Edits to a minibinder against a bacterial BFN domain-containing protein

The target, a bacterial BFN domain-containing protein: MNVEVELSRIIIDEASDQQVIVLKEKNGARCLPIIIGIVEIMAIERKLKNMSTIRPLTHDLLKNVIKSLGANIEKVVVRDIKNHTYYATIYLNVDGRKIEVDSRPSDAIALAASSTIPLYVADHVFGGE

The starting binder, 63 residues long: LKLSRTLDEDDKEFLRELVAQAKEAGNDNIGMIAANMLPGEEARRFKRELYARHGLNFDDYPQ

Co-folded model of the target and the binder:
């Protein structure tokens, strides 16, 4: 079962050298913290602030390639955790055909940031391994 | 959506709450991630407890 979530917090702590995003259930109280890289946070922040760059950055380029191939991003699911690593799936739609692409949650969320693309977490992921 | 570039007191309180909930639920992954964002002895106390639950001594590992 997939639970719809939203990005609720981004916390950057220079003292710990860690950056964390927090996904929160839209209709519940459970929260999922995910360690994320500074590059992915910057990509998320640029999208949330509707900032543009002179040249496409990596996540912009990836989105452009997806669109150029005639695909749409339908949803993102953080589907699993194994050995302390979270796994995500990007669901693409190409003229009604469904395509599933494995991804780090950080990259998948950066692609979905500031868009209407819904985010999900599989229910068992909140419980851990 | 709250974006913090400096860990403020609201963020710390949120992280403490998340650590407490993770401890009660036995979710070591969520607990460790949240505790690692907290400063000082608070983070070390949680990590020490976590290592001990797995038969390890936290003080034997580099920080």
């Amino acid at each position: 079962m997939n639970v719809e979530v939203e990005l609720s917090r981004i916390i950057i702590d220079e003292a710990s050298d860690q950056q964390v995003i927090v996904l929160k259930e839209k209709n519940g109280a459970r929260c999922l913290p995910i360690i994320i890289g500074i590059v992915e946070i910057m990509a998320i922040e640029r999208k949330l602030k509707n900032m543009s760059t002179i040249r496409p950055l990596t996540h912009d380029l990836l989105k452009n390639v997806i669109k150029s191939l005639g695909a749409n991003i339908e949803k993102v699911v953080v589907r699993d955790i194994k050995n302390h690593t979270y796994y995500a799936t990007i669901y693409l739609n190409v003229d009604g055909r469904k395509i599933e692409v494995d991804s780090r949650p950080s990259d998948a969320i950066a692609l979905a940031a500031s868009s209407t693309i819904p985010l999900y977490v599989a229910d068992h992921v909140f419980g851990g391994e | 959506l709250k974006l913090s570039r400096t860990l403020d007191e609201d963020d710390k309180e949120f992280l403490r709450e998340l650590v407490a909930q993770a401890k009660e639920a036995g979710n070591d992954n969520i607990g460790m991630i949240a505790a690692n964002m907290l400063p000082g002895e608070e983070a070390r106390r949680f990590k020490r407890e976590l290592y001990a639950r797995h038969g390890l001594n936290f003080d034997d590992y580099p920080q």

The site centred on target strand residues L7 to I12, a neighbouring hydrophobic patch (V20, V22, C31, P33, I35) and helical E45. The binder paired its N-terminal strand with that target strand and laid two helices across the patch. All structures and binding effects described here, however plausible, were computed rather than measured.

Step 1 combined L3I and N29H. Binder L3 had packed against target I10 and E45, while binder N29 touched target I81 and hydrogen-bonded to H84. In predicted binding, variant and starting design tied, so the start remained the current lead. Binder I3 kept only target I10, whereas H29 retained its predecessor's contacts and added packing on target H84 and Y86. Small gains and losses may have cancelled.

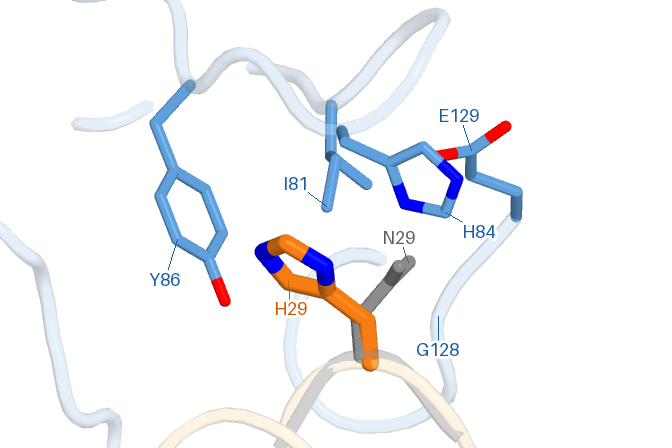
N29H, with the old side chain gray, the new one orange, and target I81, H84 and Y86 among the residues in blue. Throughout, dashed lines are the polar contacts of just the one model drawn; a bond that most other predictions lack is treated as absent in the text.

Step 2 paired L3I with F14S, at a binder helix position that rested on target R9, V22 and C31. On this prediction, the pair would weaken binding. The variant could not be placed with confidence. L3I had been tolerated in step 1, which suggested that serine was too small and polar to replace the aromatic ring.

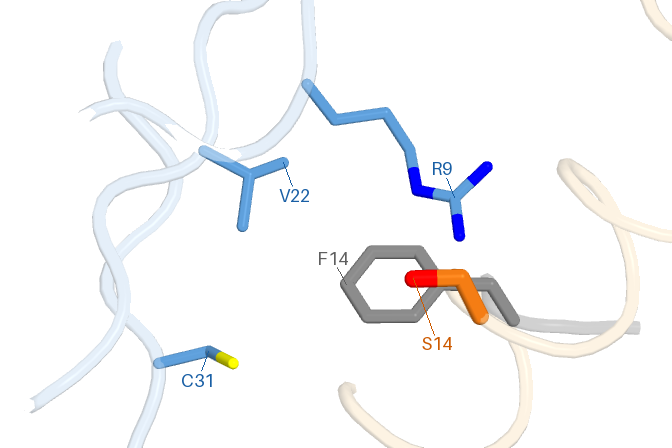
F14S beside target R9, V22 and C31.

Step 3 made R5K and N29G, changing the binder's salt bridge partner for target E45 and its contact with target I81 and H84. The change was predicted to be about neutral and was not kept. Binder K5 preserved the bridge, while G29 made no lasting contact, so the asparagine's interactions appeared dispensable.

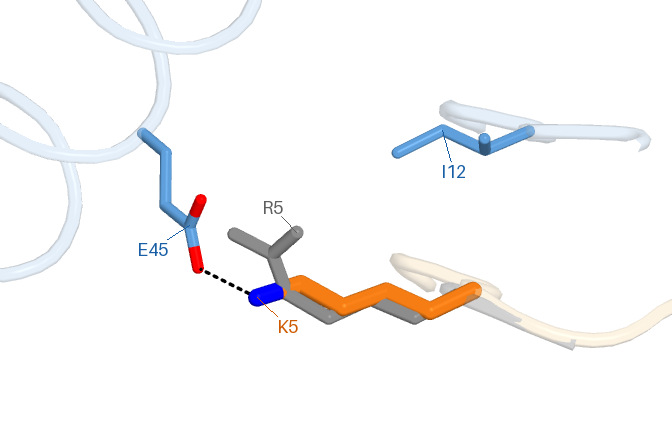
R5K near target I12 and E45.

Step 4 introduced L7F and G31L. Binder L7 had only grazed target I11, I12 and D13, and binder G31 had no stable partner. Under these edits, the modelled interaction was essentially unaffected, and the current lead stayed. Binder F7 settled against target I11 and D13, but L31 found nothing, and binder S4 lost its backbone hydrogen bond to target I10, possibly offsetting the added packing.

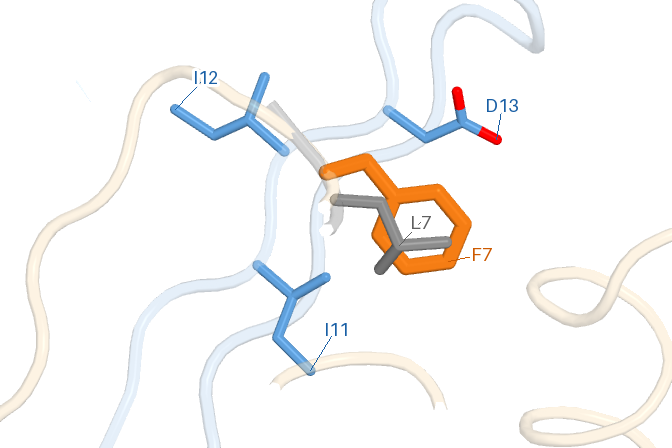
L7F alongside target I11, I12 and D13.

Step 5 made F14H and M37E. Binder F14 had covered target R9, V22 and C31, and binder M37 had lain on target I11, Q18 and V20. The edits rendered the binder far less sticky in the prediction, and no reliable bound arrangement emerged. Burying polar or charged groups against this largely hydrophobic surface was probably costly.

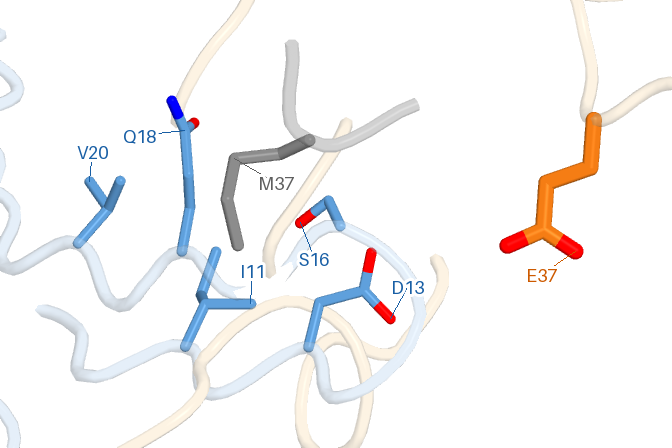
M37E, with the variant laid onto the earlier pose, near target I11, Q18 and V20.

Step 6 combined L1D and D10L. Binder L1 had nestled against target L7, S8, R9 and L48, and binder D10 had formed a salt bridge with target R9. Against this variant, the predicted advantage went to the current lead. The variant's placement was uncertain, but either adding charge at a hydrophobic contact or removing the bridge could have been responsible.

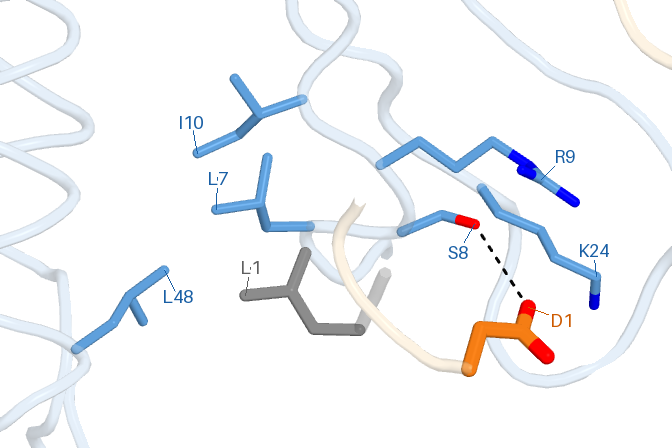
L1D among target L7, S8, R9 and L48.

Step 7 tried L1Q at the same terminal contact, with N29L beside target I81 and H84. Binding was predicted to weaken, and the model settled on no trustworthy pose. Glutamine may have been too polar to stand in for binder L1, and leucine could not supply N29's side-chain hydrogen bond, although step 3 suggested that bond mattered little.

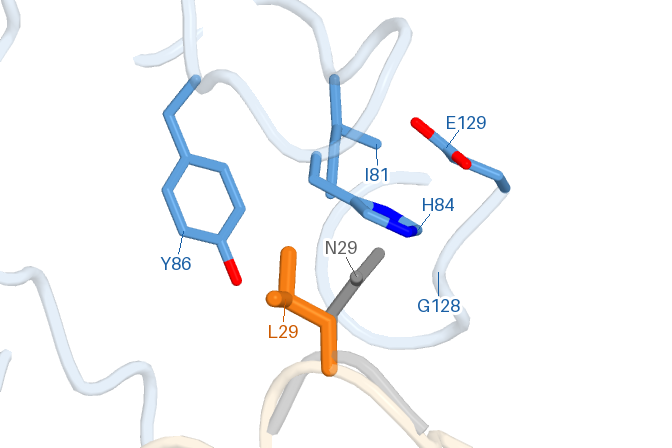
N29L near target I81, H84 and Y86.

Step 8 made L3Y and M37I. Binder L3 had touched target I10 and E45, and binder M37 had touched target I11, Q18 and V20. The prediction marked the variant as a better binder, and it became the current lead. Binder Y3 kept leucine's contacts, reached target I12 and hydrogen-bonded to E45, while binder I37 stayed on target Q18 and V20. Tyrosine plausibly suited a spot where hydrophobic residues adjoin a carboxylate, though neither edit was tested alone.

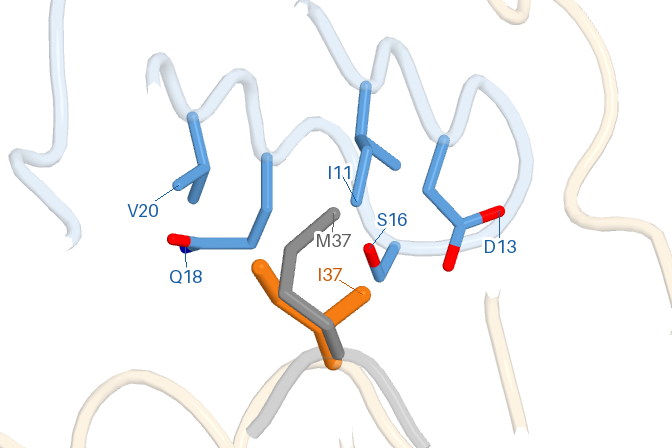
M37I beside target I11, Q18 and V20.

Step 9 added L38Y and N57D to that lead, at two binder loop positions without persistent target contacts. Under this variant, the computed interaction was disfavoured, and both edits were dropped. Neither new residue engaged the target, and binder R5 gained packing on target I12, so the contacts did not explain the decline.

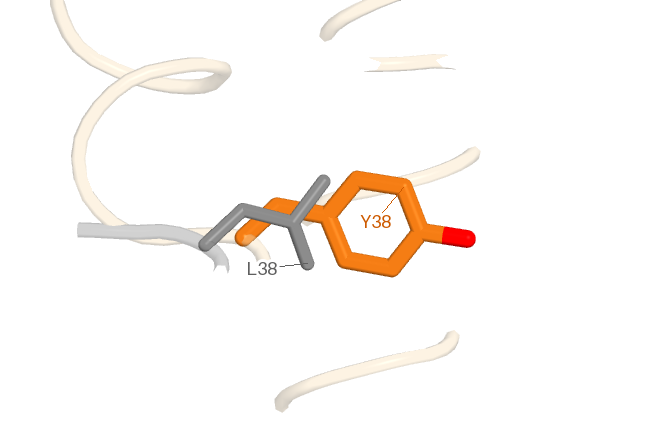
L38Y, with no target residue close enough to be drawn.

Step 10 made N29I and I33F in the binder's second helix. In the current lead, N29 touched target I81 and hydrogen-bonded to Y86, and binder I33 sat on target V20, P33 and I35. As modelled, the edits left the binder less sticky. The pose shifted, with I29 meeting target I41 and H84, and F33 leaving target P33 while reaching D13, Q18 and Q19. Binder N27 also lost its hydrogen bond to target F126. The bulkier ring may have displaced the helix, though N29I could have contributed.

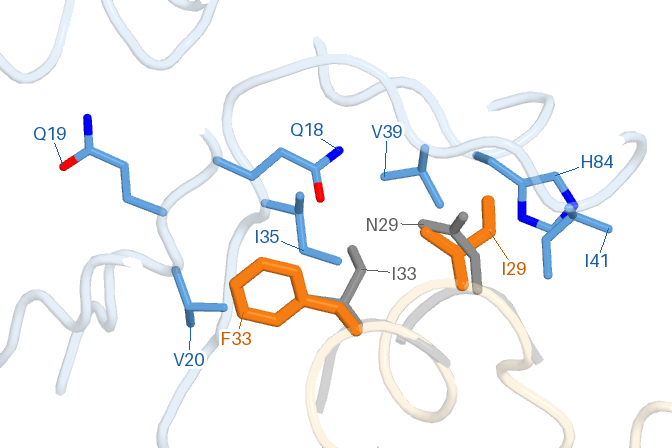
I33F and N29I, with the old binder laid onto the new pose, near target Q18, V20, I35, I41 and H84.

Step 11 combined R5L and D11Y. Binder R5 had formed a salt bridge with target E45, and binder D11 had formed one with target R9 while touching I11. The predicted comparison went heavily in favour of the current lead. No dependable complex was obtained, perhaps because the uncharged replacements removed both bridges at once.

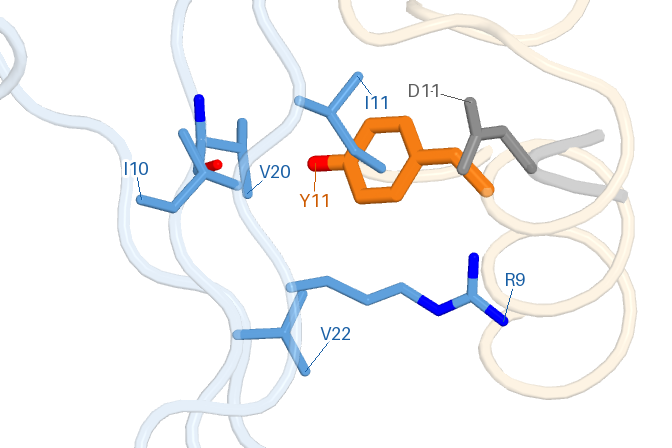
D11Y, with the variant laid onto the earlier pose, near target R9 and I11.

Step 12 made K2E and D10L. Binder K2 had paired through its backbone with target S8 and I10 and lay close to the like-charged target R9, the salt bridge partner of binder D10. On this prediction, binding would be far weaker, and the pose was unresolved. Glutamate might have been expected to complement target R9, but no benefit showed. Both variants carrying D10L fared poorly, hinting that its lost bridge mattered without isolating it.

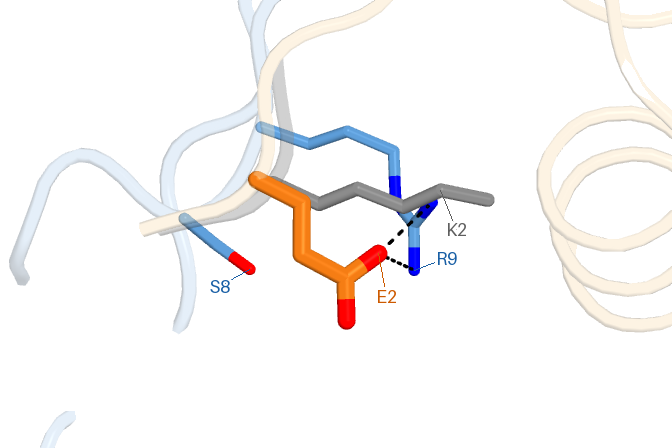
K2E next to target S8 and R9.

Step 13 paired L38Y with H54N, the latter in the binder's third helix. Neither old residue had held a steady contact with the target. The variant was predicted to be a far better binder and became the current lead. Binder Y38 now packed on target I11, while N54 had no stable partner. Binder S4 gained a hydrogen bond to target R9 and packing on I11, binder R5 moved its salt bridge from target E45 to E14, and binder Y3 lost its contact with target I12 and its hydrogen bond to E45. Fuller coverage of target I11 may have helped, but L38Y had also appeared in the poorer variant of step 9, so the gain could not be assigned to tyrosine alone.

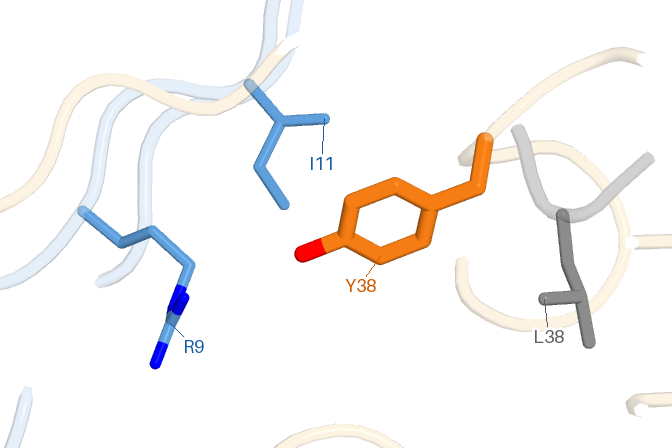
L38Y with target R9 and I11.

Step 14 applied L1G and Y38I to the new lead, in which binder L1 lay along target L7 to I10 and binder Y38 rested on target I11. Under these edits, the modelled interaction was strongly disfavoured, with no convincing placement. Removing one side chain and shortening the other probably stripped packing from the target strand.

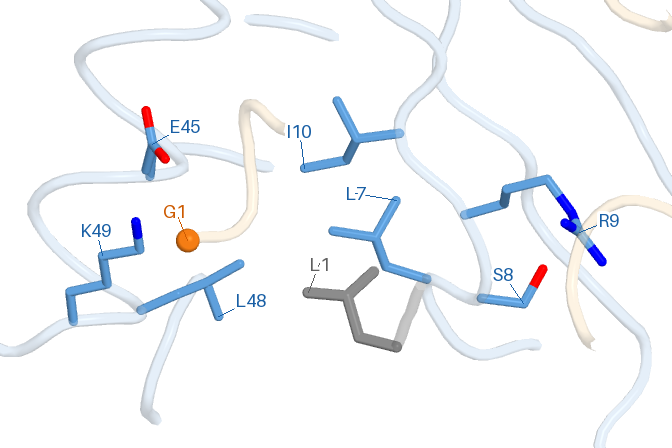
L1G, with the variant laid onto the earlier pose, near target L7, S8, R9 and I10.

Step 15 made L1A at that same strand contact, together with N27L. Binder N27 had hydrogen-bonded to the backbone of target F126 and touched G127 and G128. The pair made the binder much less sticky in the computation, and its position could not be established. Alanine offers little of leucine's packing surface, and a leucine side chain cannot donate a hydrogen bond, so either edit could have contributed.

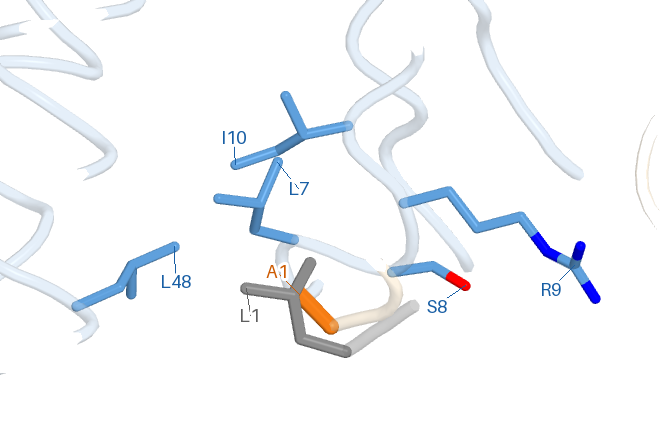
L1A beside target L7, S8, R9, I10 and L48.

Step 16 combined Y3R and Q21H. Binder Y3 had packed against target I10, E45 and K49, while binder Q21 touched target R30 and hydrogen-bonded to the backbone of C31. The current lead held a large predicted advantage over the variant. Binder H21 kept glutamine's contacts, and R3 touched target I12 and formed a salt bridge with E45 but left I10 and K49. The bridge may have been a poor exchange for aromatic packing, although a cost from histidine could not be excluded.

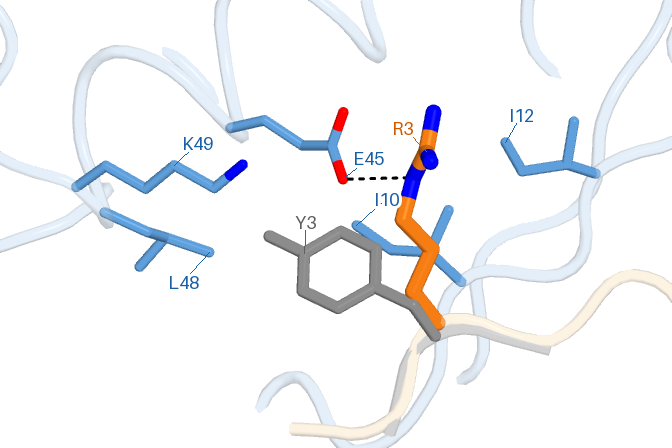
Y3R among target I10, I12, E45 and K49.

Step 17 made L18M and I33M. Both binder residues had leaned on target P33, with binder I33 also reaching target V20 and I35. Binding was predicted to become much weaker, and no pose was reliable enough to read contacts from. Since methionine is also hydrophobic, the result suggested that side-chain shape or flexibility mattered on this patch.

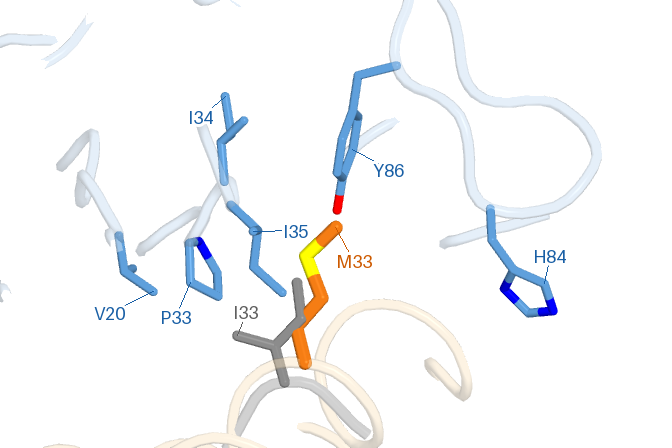
I33M near target V20, P33 and I35.

Step 18 introduced L7P and L18I. Binder L7 had no consistent target contact in the current lead, and binder L18 rested on target P33. The prediction indicated a far worse binder, whose placement remained uncertain. Proline may have constrained the loop after the binder's strand, or β-branched isoleucine may have suited the helix and its packing less well.

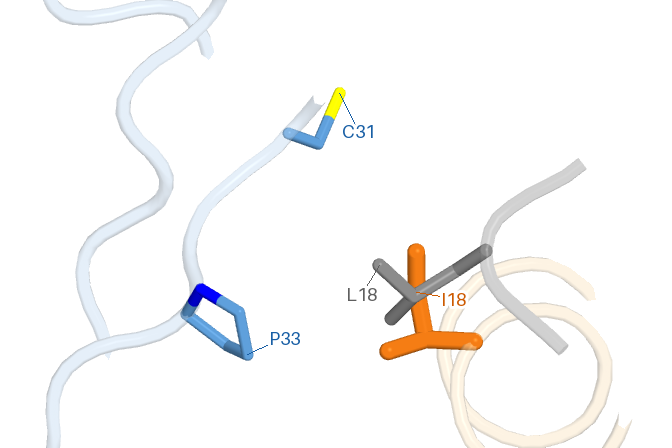
L18I beside target C31 and P33.

The best design overall came from step 13 and carried L3Y, M37I, L38Y and H54N. It was predicted to bind far better than the start, with a confidently modelled interface.

Its sequence: LKYSRTLDEDDKEFLRELVAQAKEAGNDNIGMIAANIYPGEEARRFKRELYARNGLNFDDYPQ

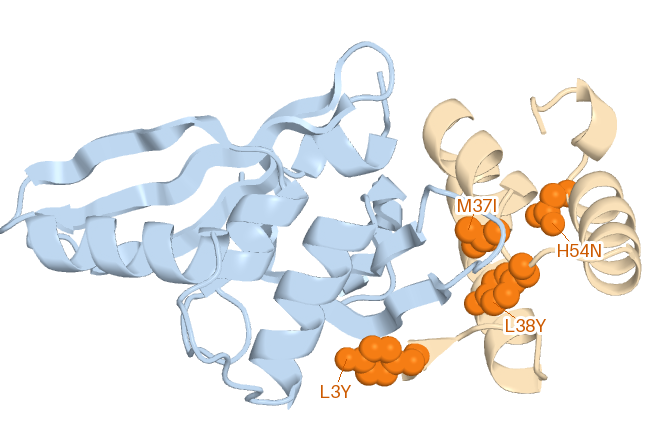
The whole final complex, with the target pale blue, the binder pale orange and the side chains that differ from the start as orange spheres.

Because edits came in pairs, the preferences at single positions remained inferences. The predictions favoured a binder whose residues 2 and 4 paired through the backbone with target S8, I10 and I12, supported by leucine at position 1 and tyrosine at position 3. They favoured aspartates at binder positions 10 and 11 facing target R9, a positive residue at 5 within reach of target E45 or E14, and hydrogen-bonding amides at 21 and 27 for the backbone of target C31 and F126. The hydrophobic surface around target I11, V20, V22 and P33 was best covered by binder F14, L18, I33, I37 and Y38, the last in company with N54.

Binder position 29 tolerated histidine or glycine, though both variants with an aliphatic residue there fared worse. The predictions disfavoured designs with small or polar residues at position 1, polar or charged groups at 14 and 37, hydrophobic replacements for the salt bridges, or reshaped side chains at 18 and 33, even when those remained hydrophobic.